# Substitutions in a minibinder against an archaeal DUF211 protein

The binder covers a surface made of a helix, a neighbouring strand and nearby loops on an archaeal DUF211 domain-containing protein. This surface offers exposed backbone, hydrophobic side chains and charges of both signs.

Target sequence: MGETTTTVRIRRLVLDVLKPHQPRMDVLAYAVAELAGVNSVNLTRTETDSSTEGIVVTIVGDNLIYKDIENVLRDYGSSIHSVDEVVAGEQIIDSVALPDEEER

Starting binder, 63 residues: SNNTYYILRITLFDKNGKPSPGIAQFGKKAYLQIFASEILEKASKDERYKGQKIIFQIQVVKA

The two are predicted to dock like this:
Amino acid sequence: MGETTTTVRIRRLVLDVLKPHQPRMDVLAYAVAELAGVNSVNLTRTETDSSTEGIVVTIVGDNLIYKDIENVLRDYGSSIHSVDEVVAGEQIIDSVALPDEEER
Amino acid sequence: SNNTYYILRITLFDKNGKPSPGIAQFGKKAYLQIFASEILEKASKDERYKGQKIIFQIQVVKA
């Protein structure tokens, strides 16, 4: 019963996001990057019209919480149009390292 | 918090899709905000980059 259970964590998200022209993309990037579990944020501006900008938001981290990311985007007037990629994985339980057993 | 360090990378694309040379900077948020603001503002006024694709990447540096 003391065994670590596997947990599924979101490691990477790629989001198609529509944002207003203000605030600028660097402000949004910092806000996302400050969330717990986030290691990097990539904002790629793909198109611009008179009212909005289309951006692809790529977030990489150890334990991404979609609701927190969605809330930050919403706080800055942005909306998620689609989730284009999700990479999830189980937390790997550290192996008991007995090198002699592993080799040969 | 304001004690976190980041690596910032910016790539600007011209009207032909050609990427700029790599622009990278290391520092705390306040310093990087000034640096990024200058780059983005300059790009918005440059006819080559105005309205074009921009890749803006921030990596959190863990101590």

The binder's third strand pairs with the target strand from Asn39 to Arg45, while its helix lies against target Arg24, Asp26, Tyr30 and Glu34. All structures and binding changes here are computed, and none is confirmed by measurement. Each design is compared with its parent, the best design so far.

## Design 1: A36N

My read on A36N is a probable loss in predicted affinity. Binder Ala36, in the helix, only grazes target Asp26 and Tyr30. The variant cannot be placed reliably on the target, so crowding by the larger asparagine is only a possible explanation. The parent stays.

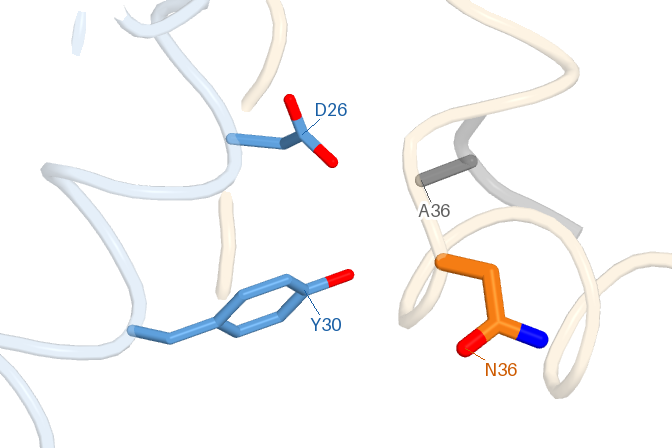
A36N is overlaid on the parent's pose, with the old side chain gray, the new one orange, and target Asp26 and Tyr30 blue. Dashes in these pictures mark polar contacts in a single prediction; only those that persist from model to model count as bonds in the text.

## Design 2: Y6L and K53G

With Y6L and K53G, predicted binding deteriorates. In the parent, first-strand Tyr6 brushes target Ala33 and Glu34, and loop residue Lys53 rests on target Thr44. The variant's binding geometry is uncertain. Glycine may loosen the loop, but neither substitution can be blamed alone, and both are dropped.

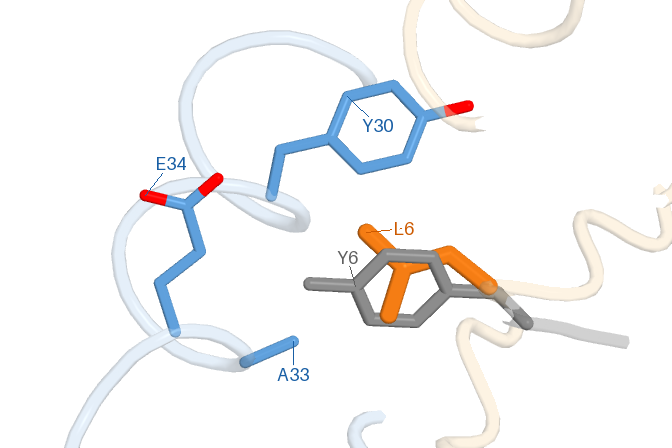
Y6L is shown beside target Tyr30, Ala33 and Glu34.

## Design 3: S37Q and F56V

When S37Q and F56V are applied, binding is predicted to strengthen greatly. In the binder helix, Ser37 hydrogen-bonds to target Arg24, whereas Gln37 packs against it. On the binder strand, Phe56 touches target Asp26 and Ala29, while Val56 touches Met25 and Asp26 and keeps the backbone hydrogen bond to Leu43.

Elsewhere, binder Gln33 and Leu40 gain contacts with target Arg24, and binder Tyr6 with target Tyr30. A smaller, strand-favouring valine may let the helix settle closer, although the two substitutions are not separated. This design becomes the parent.

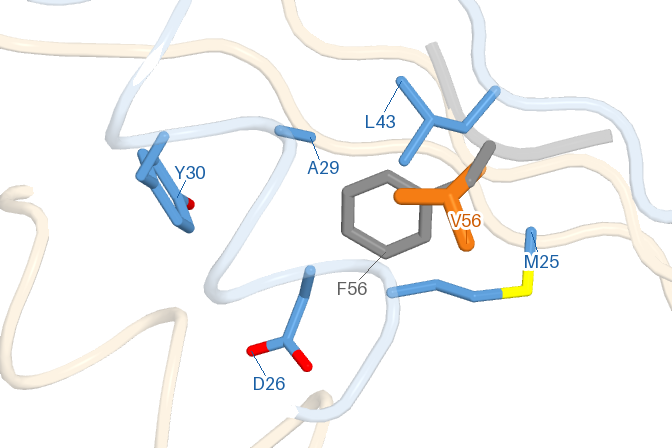
F56V is shown among target Met25, Asp26, Ala29, Tyr30 and Leu43.

## Design 4: Q57V

The Q57V variant roughly keeps its predicted affinity. Glutamine and valine at this strand position both lie against target Asn42, suggesting that the glutamine amide adds little. The parent retains Gln57.

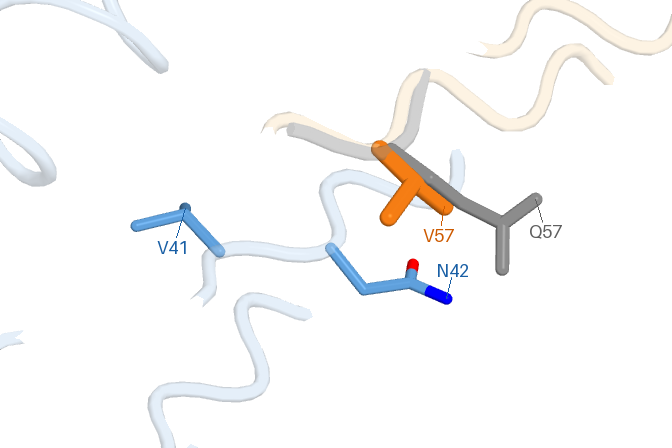
Q57V is shown with target Val41 and Asn42.

## Design 5: L32I

Introducing L32I is expected to lower binding. Either helix residue contacts target Tyr30, but binder Gln33 loses its backbone hydrogen bond to target Arg24. Isoleucine branches close to the backbone and may shift the helix. Leu32 stays.

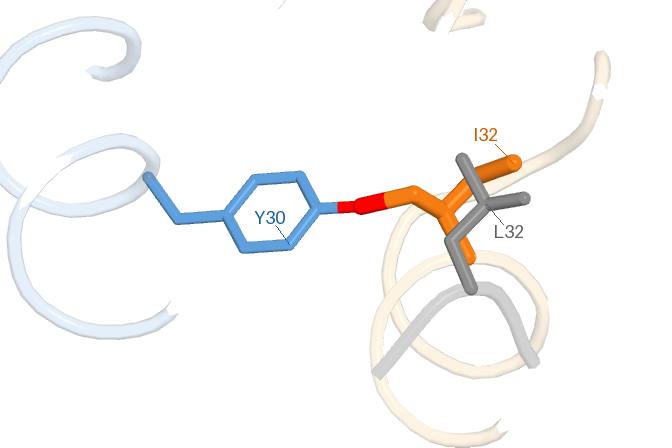
L32I is shown next to target Tyr30.

## Design 6: K53R and I55L

Under K53R and I55L, the modelled interaction is strongly disfavoured. Binder Arg53 meets target Thr44 as lysine does, while strand residue 55 moves from target Thr44 to Asn42. These modest changes do not explain so large a loss, and neither substitution is kept.

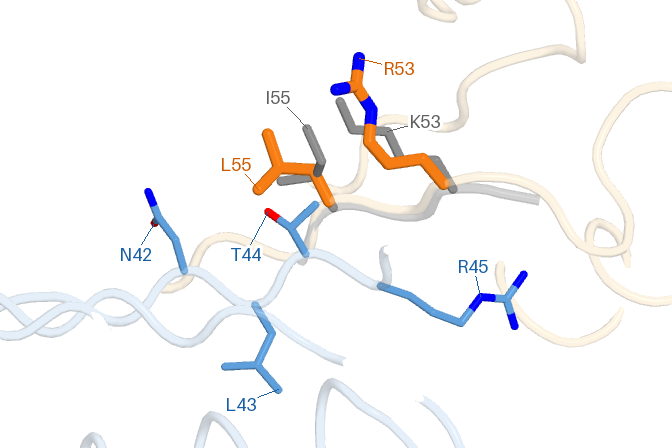
K53R and I55L are shown along target Asn42 to Arg45.

## Design 7: K53E

I read K53E as a large loss in predicted affinity. Both side chains touch target Thr44, so the contacts give no clear cause. Reversing the charge may disturb the binder loop or its electrostatic surroundings. Lys53 stays.

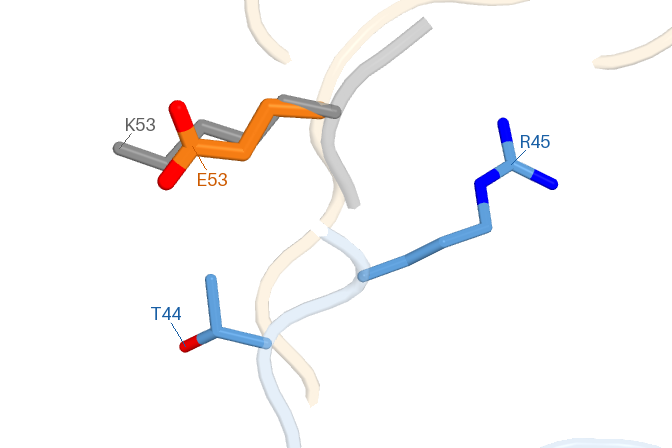
K53E is shown beside target Thr44 and Arg45.

## Design 8: E41K

For E41K, computed binding deteriorates sharply. Neither helix residue holds a lasting contact with the target, yet binder Tyr6 and Leu32 both lose their packing against target Tyr30. Repulsion between lysine and nearby target Arg24 may displace the binder. Glu41 stays.

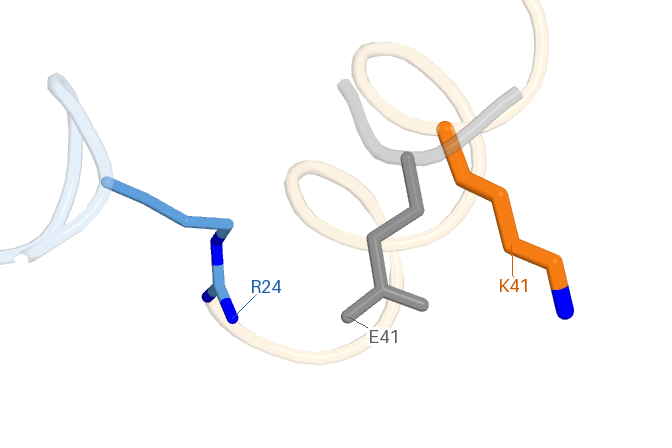
E41K is shown with target Arg24.

## Design 9: S44E

With S44E applied, modelled binding strengthens. Ser44 in the binder helix has no stable partner on the target, whereas glutamate forms a salt bridge with target Arg45. Its added reach and negative charge plausibly explain the gain, and Glu44 is carried forward.

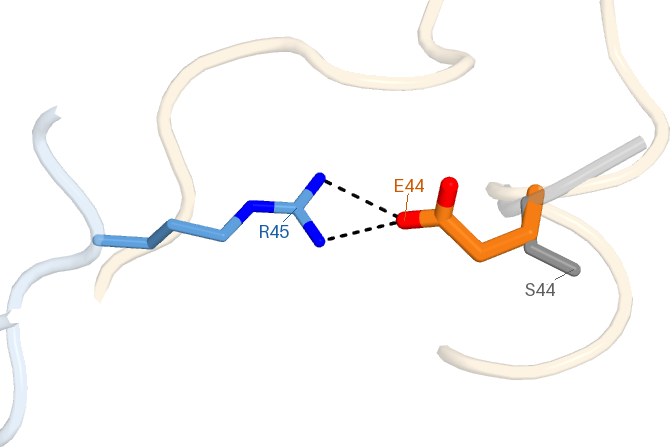
S44E is shown with target Arg45.

## Design 10: E44M and I54V

The variant with E44M and I54V loses predicted affinity. Binder Met44 gives up the salt bridge to target Arg45. On the binder strand, Val54 preserves isoleucine's packing against target Met25 and Arg45 and its backbone pairing. The lost bridge is the likelier cause, though it is not isolated. Both substitutions are dropped.

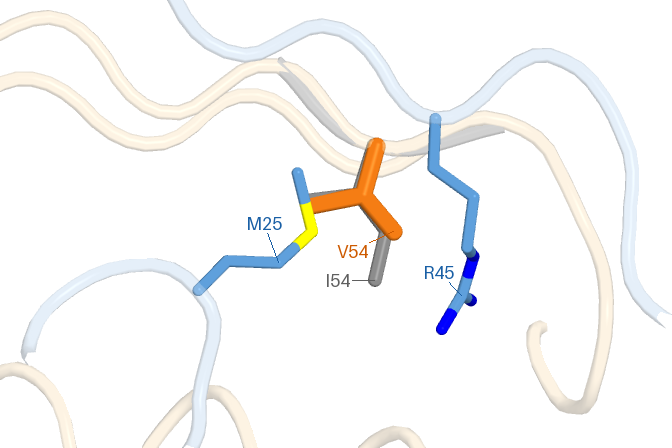
I54V is shown beside target Met25 and Arg45.

## Design 11: V56L

Introducing V56L is predicted to leave binding about the same. Like valine, leucine contacts target Met25 and Asp26 and pairs with the backbone of Leu43. Either aliphatic side chain appears to fit, and the parent keeps Val56.

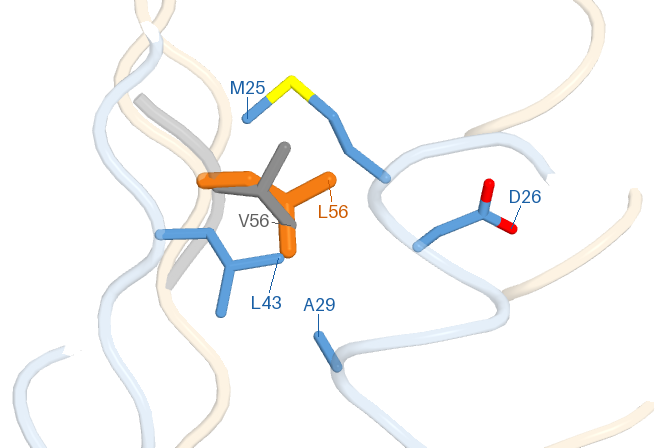
V56L is shown among target Met25, Asp26, Ala29 and Leu43.

## Design 12: A36S

Under A36S, the computed interaction is favoured. Binder Ala36 rests against target Asp26; serine keeps that contact and adds hydrogen bonds to Asp26 and Tyr30. A small hydroxyl seems to suit this polar spot, where asparagine, tried in an earlier parent, may be too bulky.

The wider interface also adjusts. Binder Glu41 gains a salt bridge to target Arg24, Leu32 a backbone hydrogen bond to target Tyr30, and Ile58 packing against target Ala33. In exchange, binder Tyr6, Gln33 and Val56 lose their respective contacts with target Tyr30, Arg24 and Asp26. This design becomes the parent.

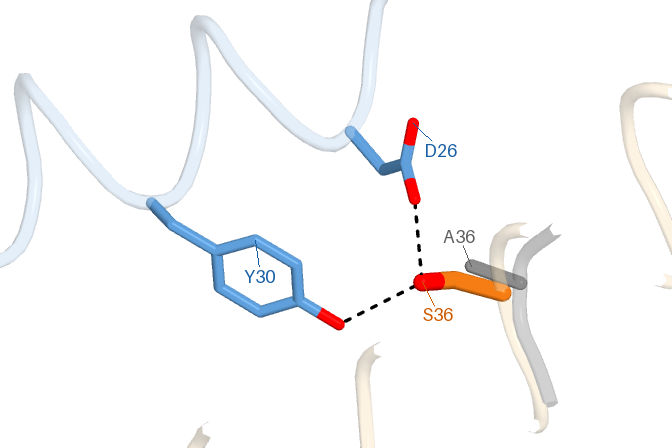
A36S is shown with target Asp26 and Tyr30.

## Design 13: L32I and Q52W

My read on L32I with Q52W is a steep fall in predicted affinity. In the parent, Leu32 packs and hydrogen-bonds with target Tyr30, and loop residue Gln52 makes a backbone hydrogen bond to target Arg45. No dependable placement emerges for the variant. L32I is unfavourable alone in Design 5, but tryptophan's share is unknown. Neither is kept.

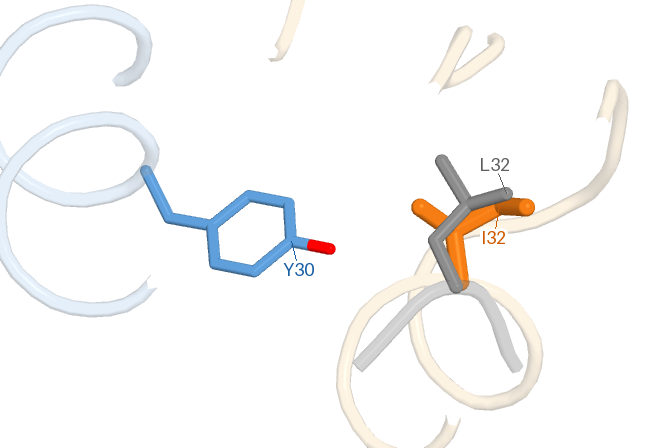
L32I is overlaid on the parent's pose beside target Tyr30.

## Design 14: K62T

For K62T, predicted binding is essentially unchanged. Binder Lys62, near the chain's end, only skims target Asn39 and Asp62, and threonine makes no persistent contact. There is apparently little to lose here, and the parent stays.

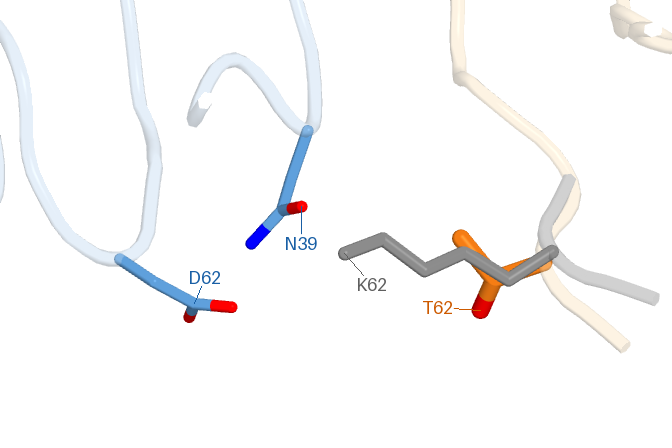
K62T is shown with target Asn39 and Asp62.

## Design 15: I55V

When I55V is applied, binding is expected to hold steady. Both strand-favouring residues lie against target Thr44, so isoleucine's extra carbon seems dispensable. The parent keeps Ile55.

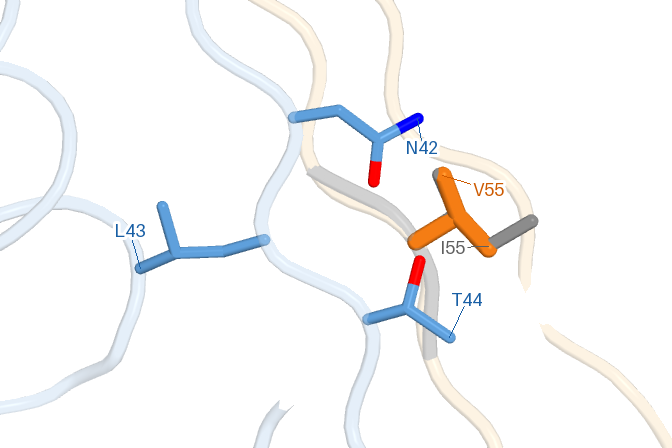
I55V is shown along target Asn42, Leu43 and Thr44.

## Design 16: G51D and I54Q

The variant with G51D and I54Q keeps about the same computed affinity. In the binder loop, Gly51 scarcely reaches target Arg45 and Thr48, whereas Asp51 packs against Thr48 and makes a backbone hydrogen bond to it. Binder Gln54 retains isoleucine's contacts with target Arg45 but loses Met25. A gain and a loss may cancel, and neither substitution is carried forward.

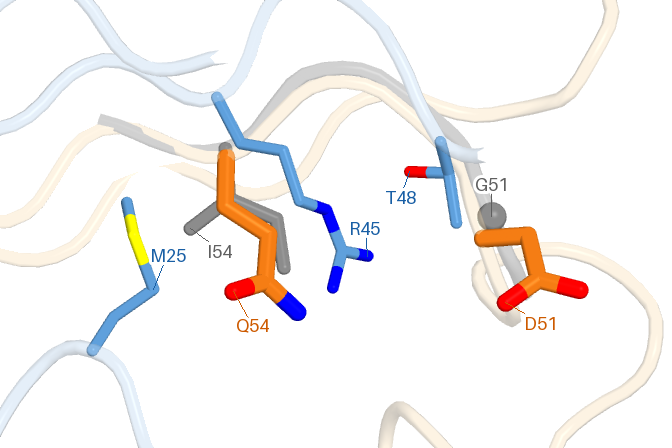
G51D and I54Q are shown with target Met25, Arg45 and Thr48.

## Design 17: I55M

Introducing I55M leaves predicted binding essentially intact. The side chain moves from target Thr44 to Asn42, as leucine does in Design 6. That shift alone therefore seems harmless, which casts suspicion on K53R in the earlier pair without proving it responsible. Ile55 stays.

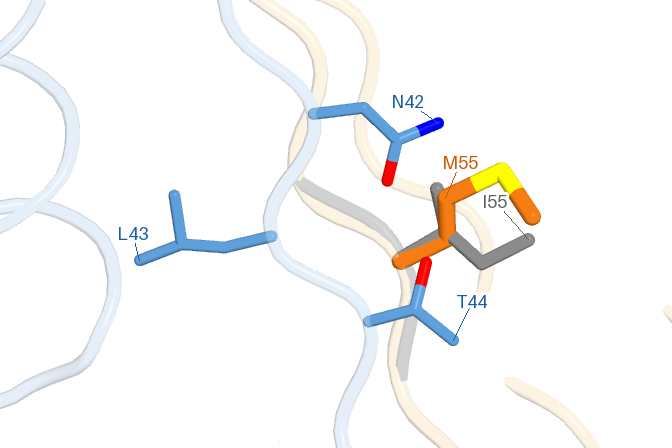
I55M is shown along target Asn42, Leu43 and Thr44.

## Design 18: L40E

Under L40E, the predicted interaction is heavily disfavoured. Leu40 in the binder helix lies against both Arg24 and Asp26 of the target. Glutamate forms a salt bridge with Arg24 but brings its negative charge close to Asp26. Repulsion and the loss of a hydrophobic side chain probably outweigh the bridge, and Leu40 stays.

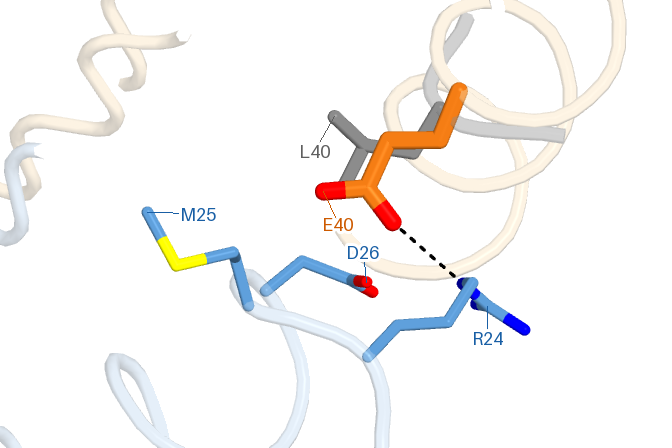
L40E is shown beside target Arg24, Met25 and Asp26.

## The final design

Design 12 is the best overall. It carries A36S, S37Q, S44E and F56V, has a confidently modelled interface, and is predicted to bind far better than the start.

Final sequence: SNNTYYILRITLFDKNGKPSPGIAQFGKKAYLQIFSQEILEKAEKDERYKGQKIIVQIQVVKA

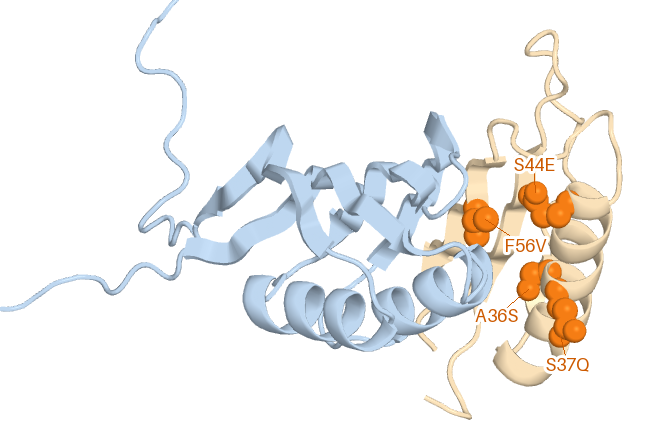
The whole final complex has the target in pale blue, the binder in pale orange, and side chains that differ from the start as orange spheres.

## What this target wants from a binder

The predictions favour a binder strand whose residues 54, 56, 58 and 60 pair with the backbone of target Arg45, Leu43, Val41 and Asn39. Aliphatic side chains at 54, 56 and 58 cover target Met25, Ala29, Tyr30 and Ala33. Valine or leucine suits 56, while 55, 57 and 62 tolerate the single substitutions tried.

Along the binder helix, the predictions favour Leu32 against target Tyr30, a small hydrogen-bonding Ser36 by target Asp26 and Tyr30, and hydrophobic Leu40 across target Arg24 and Asp26. Binder Gln37 also meets Arg24, though its benefit is seen only together with Val56. Glutamates at 41 and 44 complement target Arg24 and Arg45.

The changes to avoid, by these predictions, are isoleucine at binder position 32, asparagine at 36, negative charge at 40, positive charge at 41 and removal of the acid at 44. Binder Lys53 is also best retained: every design replacing it fares worse, although only K53E tests that position alone.